Substitutions in a minibinder against an ImmA/IrrE family metallo-endopeptidase

The target is an ImmA/IrrE family metallo-endopeptidase from Bacteria candidate phyla.

Target sequence: MTYHITNTNDTQSAWALIHEVAHASLNHIDYKSDVDLLRHEVAAWQEAKTMALELGVPIDEDHIQDCLDTYRDWLHKRATCPSCTVVGLQRSNGTYGCFNCQTSWKVPSSPLCRVSRTIVTS

Starting binder sequence: QLRISLDDFSFSLEDFIFLEEELERVQRRRERRGGRDRERDRRRARFYEEILSNYLIFFILYLFINNQ

In silico complex, binder last:
Amino acid sequence: MTYHITNTNDTQSAWALIHEVAHASLNHIDYKSDVDLLRHEVAAWQEAKTMALELGVPIDEDHIQDCLDTYRDWLHKRATCPSCTVVGLQRSNGTYGCFNCQTSWKVPSSPLCRVSRTIVTS
Amino acid sequence: QLRISLDDFSFSLEDFIFLEEELERVQRRRERRGGRDRERDRRRARFYEEILSNYLIFFILYLFINNQ
């Protein structure tokens, strides 16, 4: 019996580290909007793929897309109007506005928080 | 009096181009997966189609109002 000494936790930990280094190399310090955060994540994974190939630890594309799907779903939930379900647009102050029913709502500032949407009056 | 300002929103041409590219990525992943999670993948694609449409509508209204 051939024993494989590949620890998937160690491999994914290496991929996560490379991804974080990619953020640093791209100077990802702040983001201006939820869309911008997703853009940073996509760019960081693209850079991480290149770095991982050079290091001999290629990153599985399905892993990358699974990670990105978390941010895609996060963005979708935050941007959906709680009143009419039409997709809204984010303002510079971080709140969202719906062009269909003119509802405004706020979302938690941290991407690590559970998504919630609180309607803003007036 | 009816001025719409793009400065109130986090909107840019870069964001629009990125969202178009993201729609393409989501559609490609949907085609590749082809089975389980089909409804979730469909919703993701519709989200990007809708947000792109709303960006275009907002930009057209901005141009119309501010070019009077």

Every structure and outcome here is a computed prediction, not a laboratory measurement.

1. Introduced into the starting binder, F9→D/F47→L is a predicted setback for binding. In the template, meaning the best design so far, loop residue F9 rests against the target's L89, R91 and F99, while F47 in helix 2 meets the target's L75, H76, A79 and V87. Aspartate only grazes the target, leucine finds no lasting contact, and the binder shifts position. Losing either aromatic ring could be responsible.

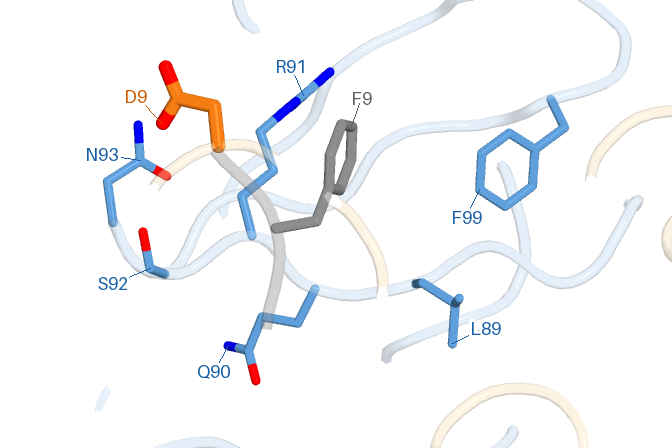
F9→D near target L89, R91 and F99, with the old side chain gray, the new one orange and target residues blue. In every panel, a dashed line is a polar contact in that particular model; the discussion ignores those that don't recur across predictions.

2. For E14→V/F18→I, predicted binding is far lower. In the template's helix 1, E14 forms a salt bridge with target R39, and F18 covers target V35, L38, R39 and V42. The mutant cannot be placed reliably, so its contacts are unknown. Valine has no charge to offer, isoleucine is smaller than phenylalanine, and two beta-branched residues may also strain the helix.

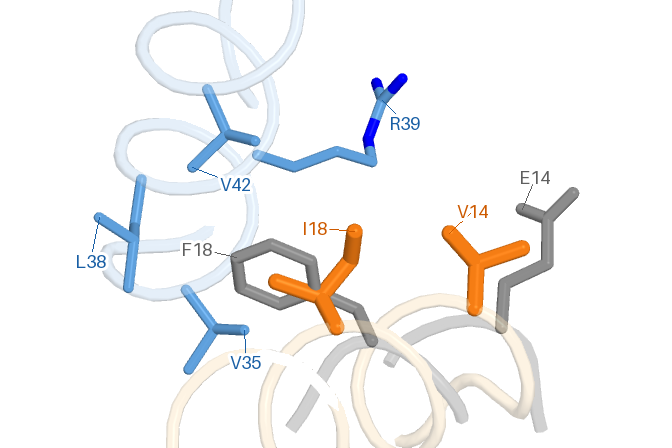
E14→V and F18→I with target V35, L38, R39 and V42.

3. Given E22→P/F47→L, the model expects greatly diminished binding. The template's E22 touches target L38 and pairs with target R72, but the mutant has no dependable bound arrangement to compare. Proline removes the charge and probably distorts helix 1, while leucine again takes the ring from position 47.

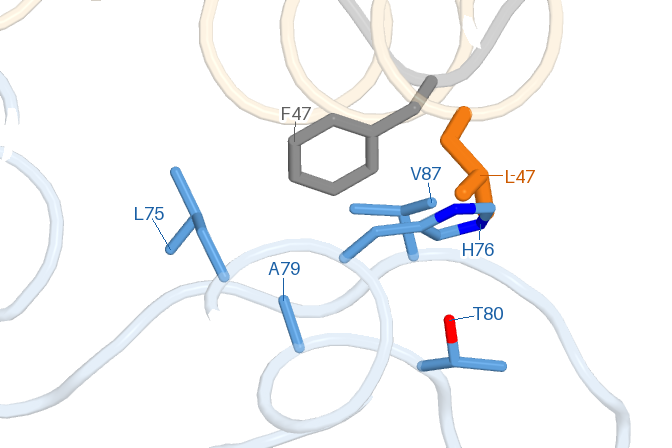
F47→L, overlaid on the template's pose, with target L75, H76, A79 and V87.

4. My guess from the prediction is that S12→V/E50→D leaves binding about unchanged. Binder position 12 goes from no lasting contact to brushing target L89. In helix 2, the shorter D50 still touches target V87 but loses glutamate's hydrogen bond to its backbone. The binder's loop gives up contacts at D8 and F9 and gains others at F11, which may even out. The template stays.

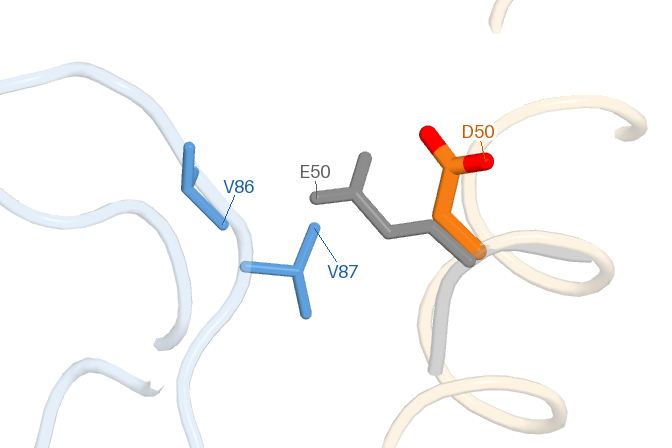
E50→D beside target V86 and V87.

5. Introduced into the template, F9→Y/E50→Q is predicted to be neutral, and it is not kept. Tyrosine retains the contacts with target L89 and R91, though not F99, and glutamine preserves the hydrogen bond to the backbone of target V87. This suggests that position 9 accepts another aromatic ring and that position 50 can do without a charge.

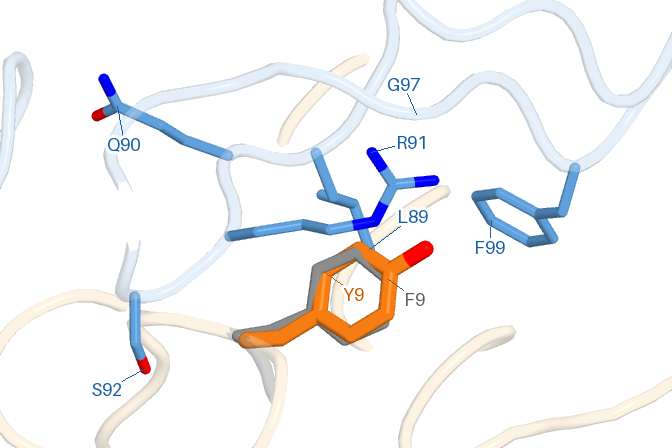
F9→Y with target L89, R91, G97 and F99.

6. For D8→I/F18→M/R44→K, computed binding is lower. Position 8 bonds to target S92 through its backbone, and isoleucine keeps that bond. K44 retains the salt bridges to target D69 and D73 but no longer lies against D69. M18 holds target L38 and R39 while losing V35 and V42. I suspect this thinner hydrophobic coverage, although the substitutions cannot be separated.

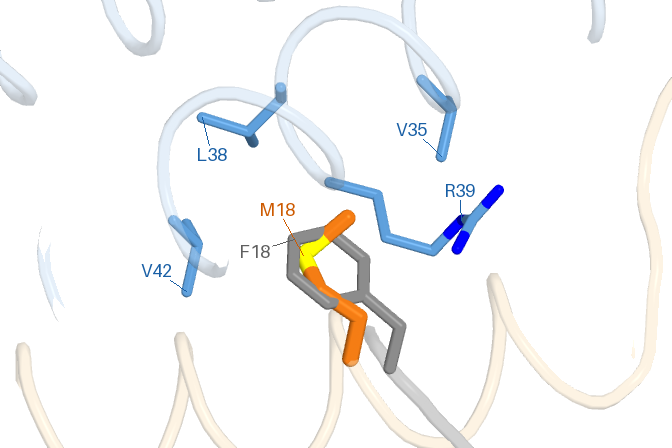
F18→M with target V35, L38, R39 and V42.

7. Given F9→Q/F47→V/E50→V, binding is expected to diminish. Of the target residues that F9 covers, glutamine keeps only R91, and neither valine makes a lasting contact. The binder shifts, and its loop loses the backbone pairing with target Q90 and S92. As in mutant 1, removing both rings seems to loosen its seating.

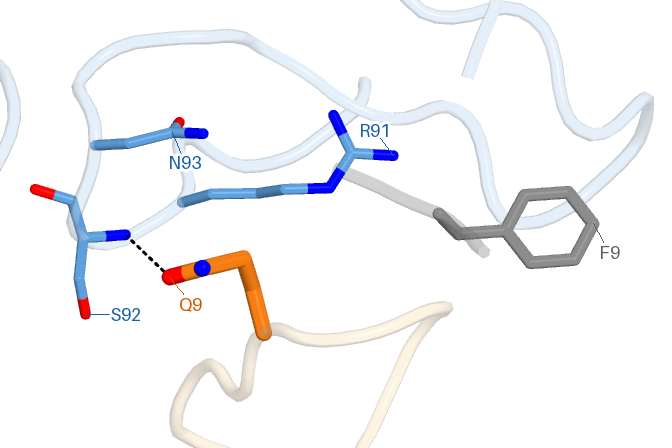
F9→Q near target R91, S92 and N93, with the template overlaid on the mutant's pose.

8. My reading of the prediction is that R29→Q/E50→D strengthens binding. R29 in helix 1 bridges to target D62, D66 and D69 but also sits near the positive target R72, whereas glutamine makes no stable contact. D50 now hydrogen-bonds to target H76, and binder R40 picks up target D66. Since E50→D is also in neutral mutant 4, relief of charge repulsion at position 29 may matter, alone or together with the new bond. This mutant becomes the template.

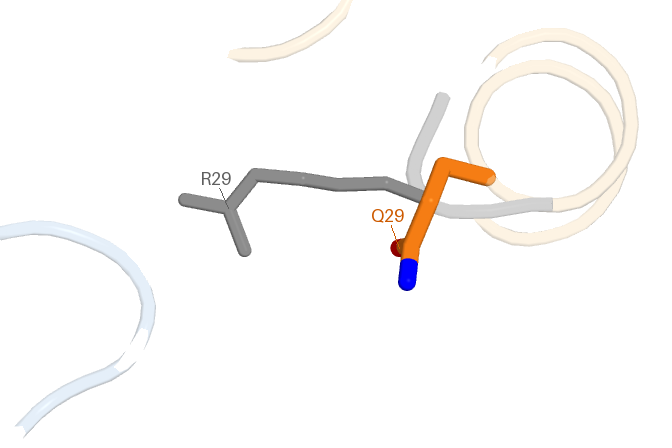
R29→Q, with the previous template overlaid on the new pose and no target residue near enough to draw.

9. Introduced into the new template, S10→Q/F18→Y sets predicted binding back. Q10 keeps the backbone bond to target Q90 and adds contacts with target R91 and S92. Y18, however, retains only target R39, and binder L19 loses target V35. The added hydroxyl probably fits poorly on this largely nonpolar patch.

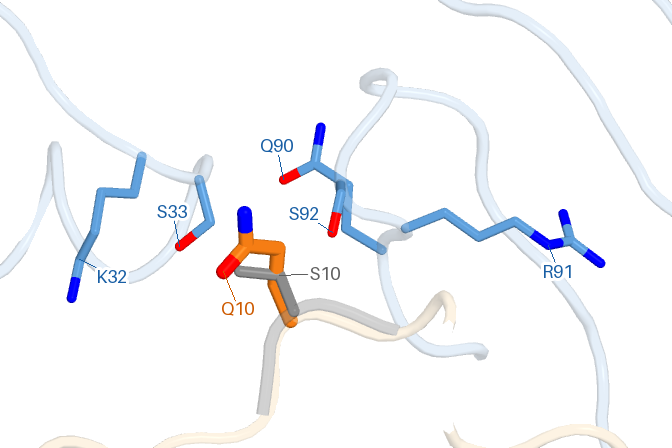
S10→Q with target K32, S33, Q90, R91 and S92.

10. For D8→F/D50→F, modelled binding is far lower. F8 preserves the contacts with target R91 and S92, while F50 lies against target H76 and V87 without aspartate's hydrogen bond to H76. Trading two acids for bulky nonpolar groups may be costly, but the contacts do not explain so large a drop.

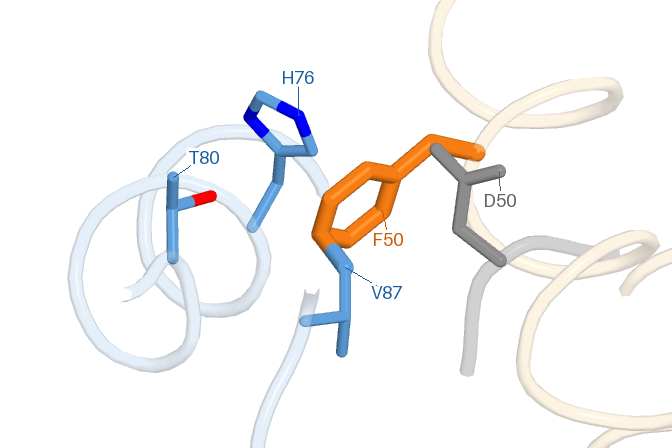
D50→F with target H76, T80 and V87.

11. Given E14→D/F18→L, the model expects diminished binding. The shorter D14 scarcely reaches target R39, so that salt bridge goes. L18 keeps target R39 and V42 but loses V35 and L38. Either loss could contribute, though the smaller footprint at position 18 echoes mutants 6 and 9.

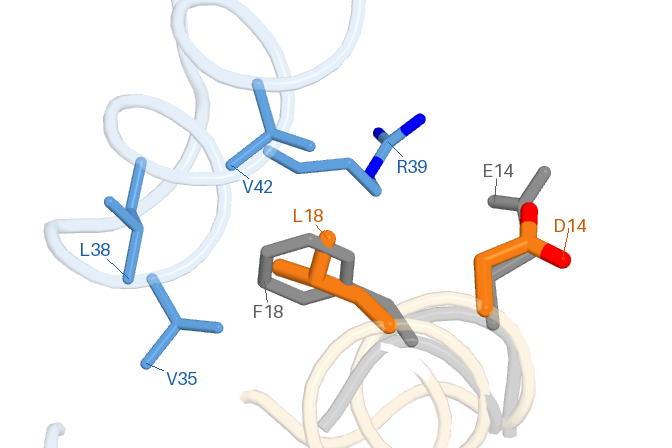
E14→D and F18→L with target V35, L38, R39 and V42.

12. Going by the prediction, L2→M/Q29→F/N54→S strengthens binding. Position 2 has no lasting contact before or after, and S54 keeps asparagine's hydrogen bond to the backbone of target V87. The clearest difference is F29, which lies against target E61, D62 and Q65 where glutamine holds nothing. A ring can cover the carbon portions of polar side chains, making it the likeliest contributor. All three substitutions enter the template.

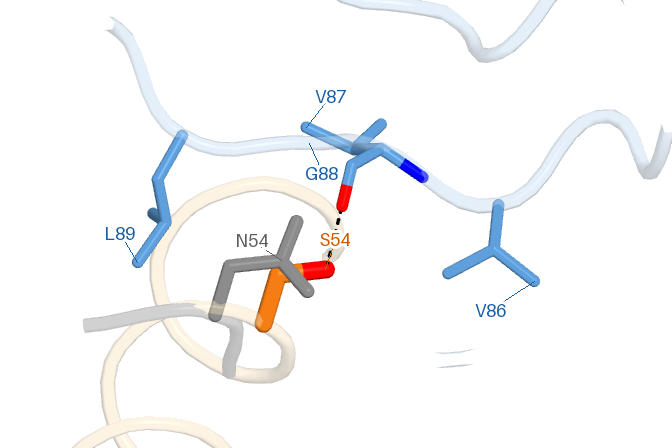
N54→S with target V86, V87, G88 and L89.

13. Introduced into this template, R33→Y/R44→Y is a large predicted setback. R33 in helix 1 pairs with target D62, and R44 in helix 2 with target D66 and D69. Y33 loses contact, while Y44 hydrogen-bonds to target D73 and the backbone of D69. Binder F29 also slips off target D62 and Q65. Neutral hydrogen bonds apparently cannot replace positive charge along this acidic helix.

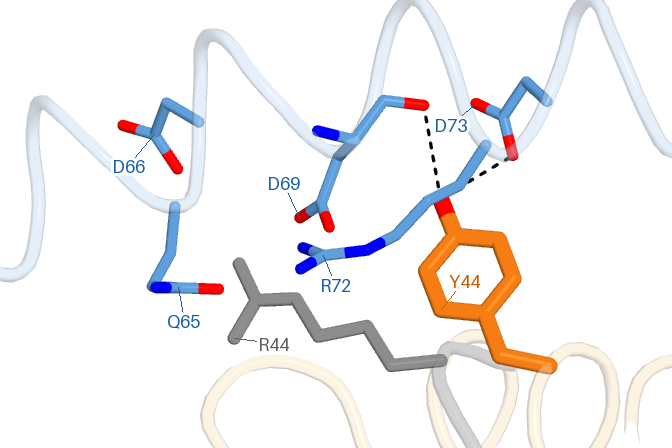
R44→Y with target Q65, D66, D69, R72 and D73.

14. For D15→N/F47→E/I51→V, predicted binding is lower. N15 exchanges a salt bridge to target R39 for hydrogen bonds with D36 and R39. Position 51 goes from a glancing contact to resting on target L75 and H76. F47 spans target L38, R72, L75 and H76, whereas glutamate keeps only H76 and brings a negative charge near target D73. That is my main suspect, alongside the lost salt bridge.

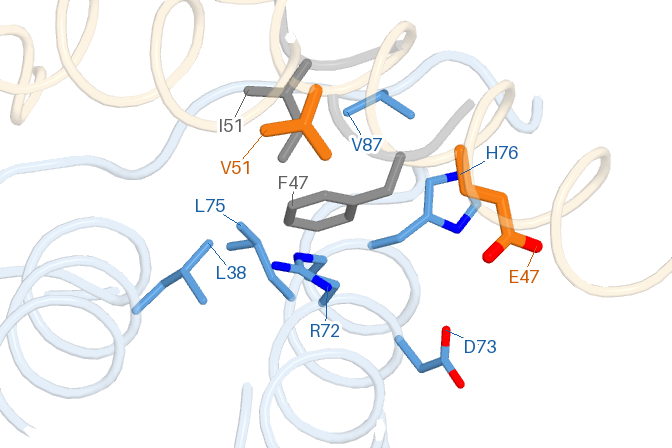
F47→E and I51→V with target L38, R72, D73, L75 and H76.

15. Given R44→M/Y55→F, binding is expected to fall sharply. Methionine touches target D69 and R72 but cannot form arginine's salt bridges to D66 and D69. Y55 rests on target L89, which phenylalanine only skims. Together with mutant 13, this points to the charge at position 44, though the missing hydroxyl may matter too.

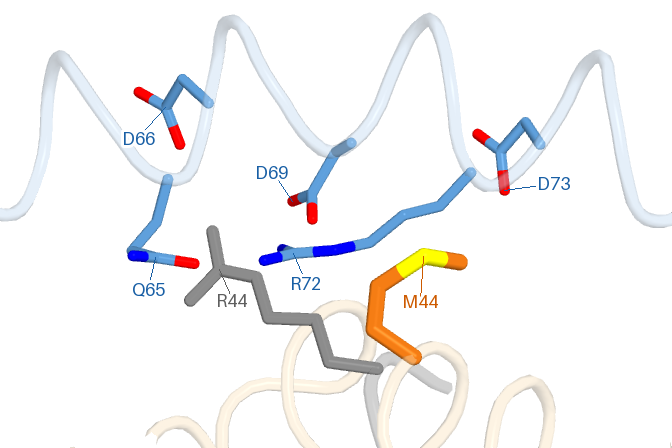
R44→M with target D66, D69, R72 and D73.

16. My guess, following the model, is that E14→D/R40→Y weakens binding. In this template, position 14 only brushes target R39 with either acid. R40 in helix 2 has a salt bridge to target D66, and tyrosine puts no stable contact in its place. The lost charge pair is the more plausible cause.

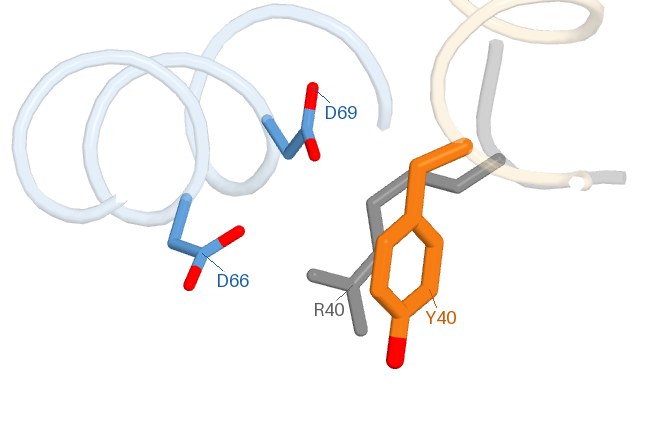
R40→Y with target D66 and D69.

17. Introduced together, S10→E/E14→P/F18→I is a computed setback. E10 keeps the backbone bond to target Q90 and hydrogen-bonds to target S92, where serine bonds to the backbone of R91. P14 loses a marginal contact with target R39, and I18 keeps R39 but gives up target V35, L38 and V42. Lost hydrophobic coverage again seems likely to matter, and proline may also disturb helix 1.

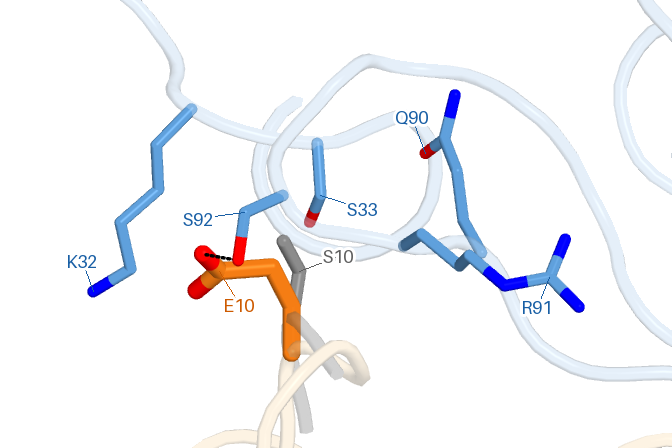
S10→E with target K32, S33, Q90, R91 and S92.

18. For E14→D/I51→V, predicted binding is higher. Both positions are peripheral before and after, with 14 grazing target R39 and 51 grazing target L75 and V87, so their own contacts do not explain the gain. Elsewhere, binder D8, F9 and R33 add contacts with target R91, G97 and D62, respectively, while binder S54 loses its bond to target V87. Smaller side chains may let the binder settle differently. Both substitutions are kept.

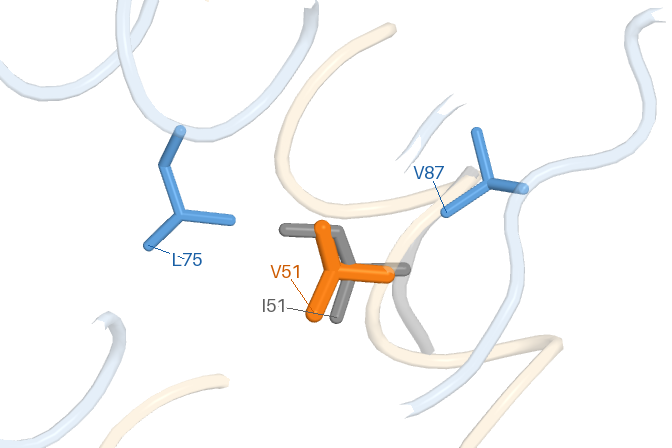
I51→V with target L75 and V87.

19. Given F29→Y/F47→N/I57→P, the model expects greatly diminished binding. Y29 keeps phenylalanine's contacts and adds a hydrogen bond to target D62. N47 holds target H76 but loses L38, R72 and L75, while P57 gives up target F99 and may kink helix 2. Binder R33 and R40 also lose salt bridges. Positions 47 and 57 look the likelier causes, and the template stays.

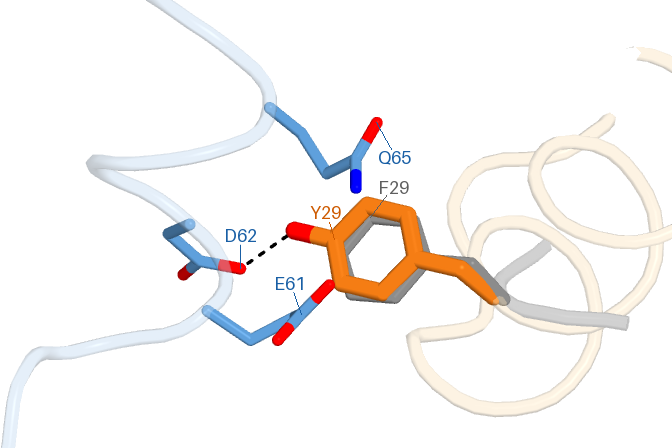
F29→Y with target E61, D62 and Q65.

The best design overall is mutant 18, which differs from the start by L2→M/E14→D/R29→F/E50→D/I51→V/N54→S. It is predicted to bind far better than the starting binder, and its interface is modelled with confidence.

Final binder sequence: QMRISLDDFSFSLDDFIFLEEELERVQRFRERRGGRDRERDRRRARFYEDVLSSYLIFFILYLFINNQ

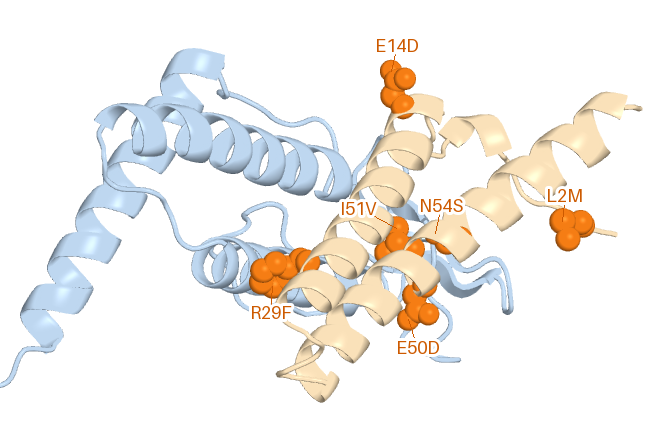
The final complex, with the target pale blue, the binder pale orange and the side chains that differ from the start as orange spheres.

Against this target, the predictions favor aromatic rings at several separate sites. Binder F18 covers target V35, L38, R39 and V42, and binder F47 spans target L38, R72, L75 and H76. Every mutant replacing either one fares worse, although always with other substitutions present. Position 9 appears to suit phenylalanine or tyrosine against target L89 and R91, flanked by backbone hydrogen bonds from positions 8 and 10 to target S92 and Q90. Phenylalanine also seems to suit position 29, over target E61, D62 and Q65.

The predictions also favor arginines at binder positions 33, 40 and 44, facing the target's acidic D62, D66 and D69, while the arginine at 29 appears dispensable. Short polar side chains fit at 50 and 54, where they hydrogen-bond to target H76 and the backbone of G88, and the peripheral positions 14 and 51 accept the smaller aspartate and valine. The changes to avoid, on these predictions, are shrinking the rings at 9, 18 and 47, adding polarity at 18 or 47, neutralizing those three arginines, making position 50 nonpolar, and putting proline into either helix.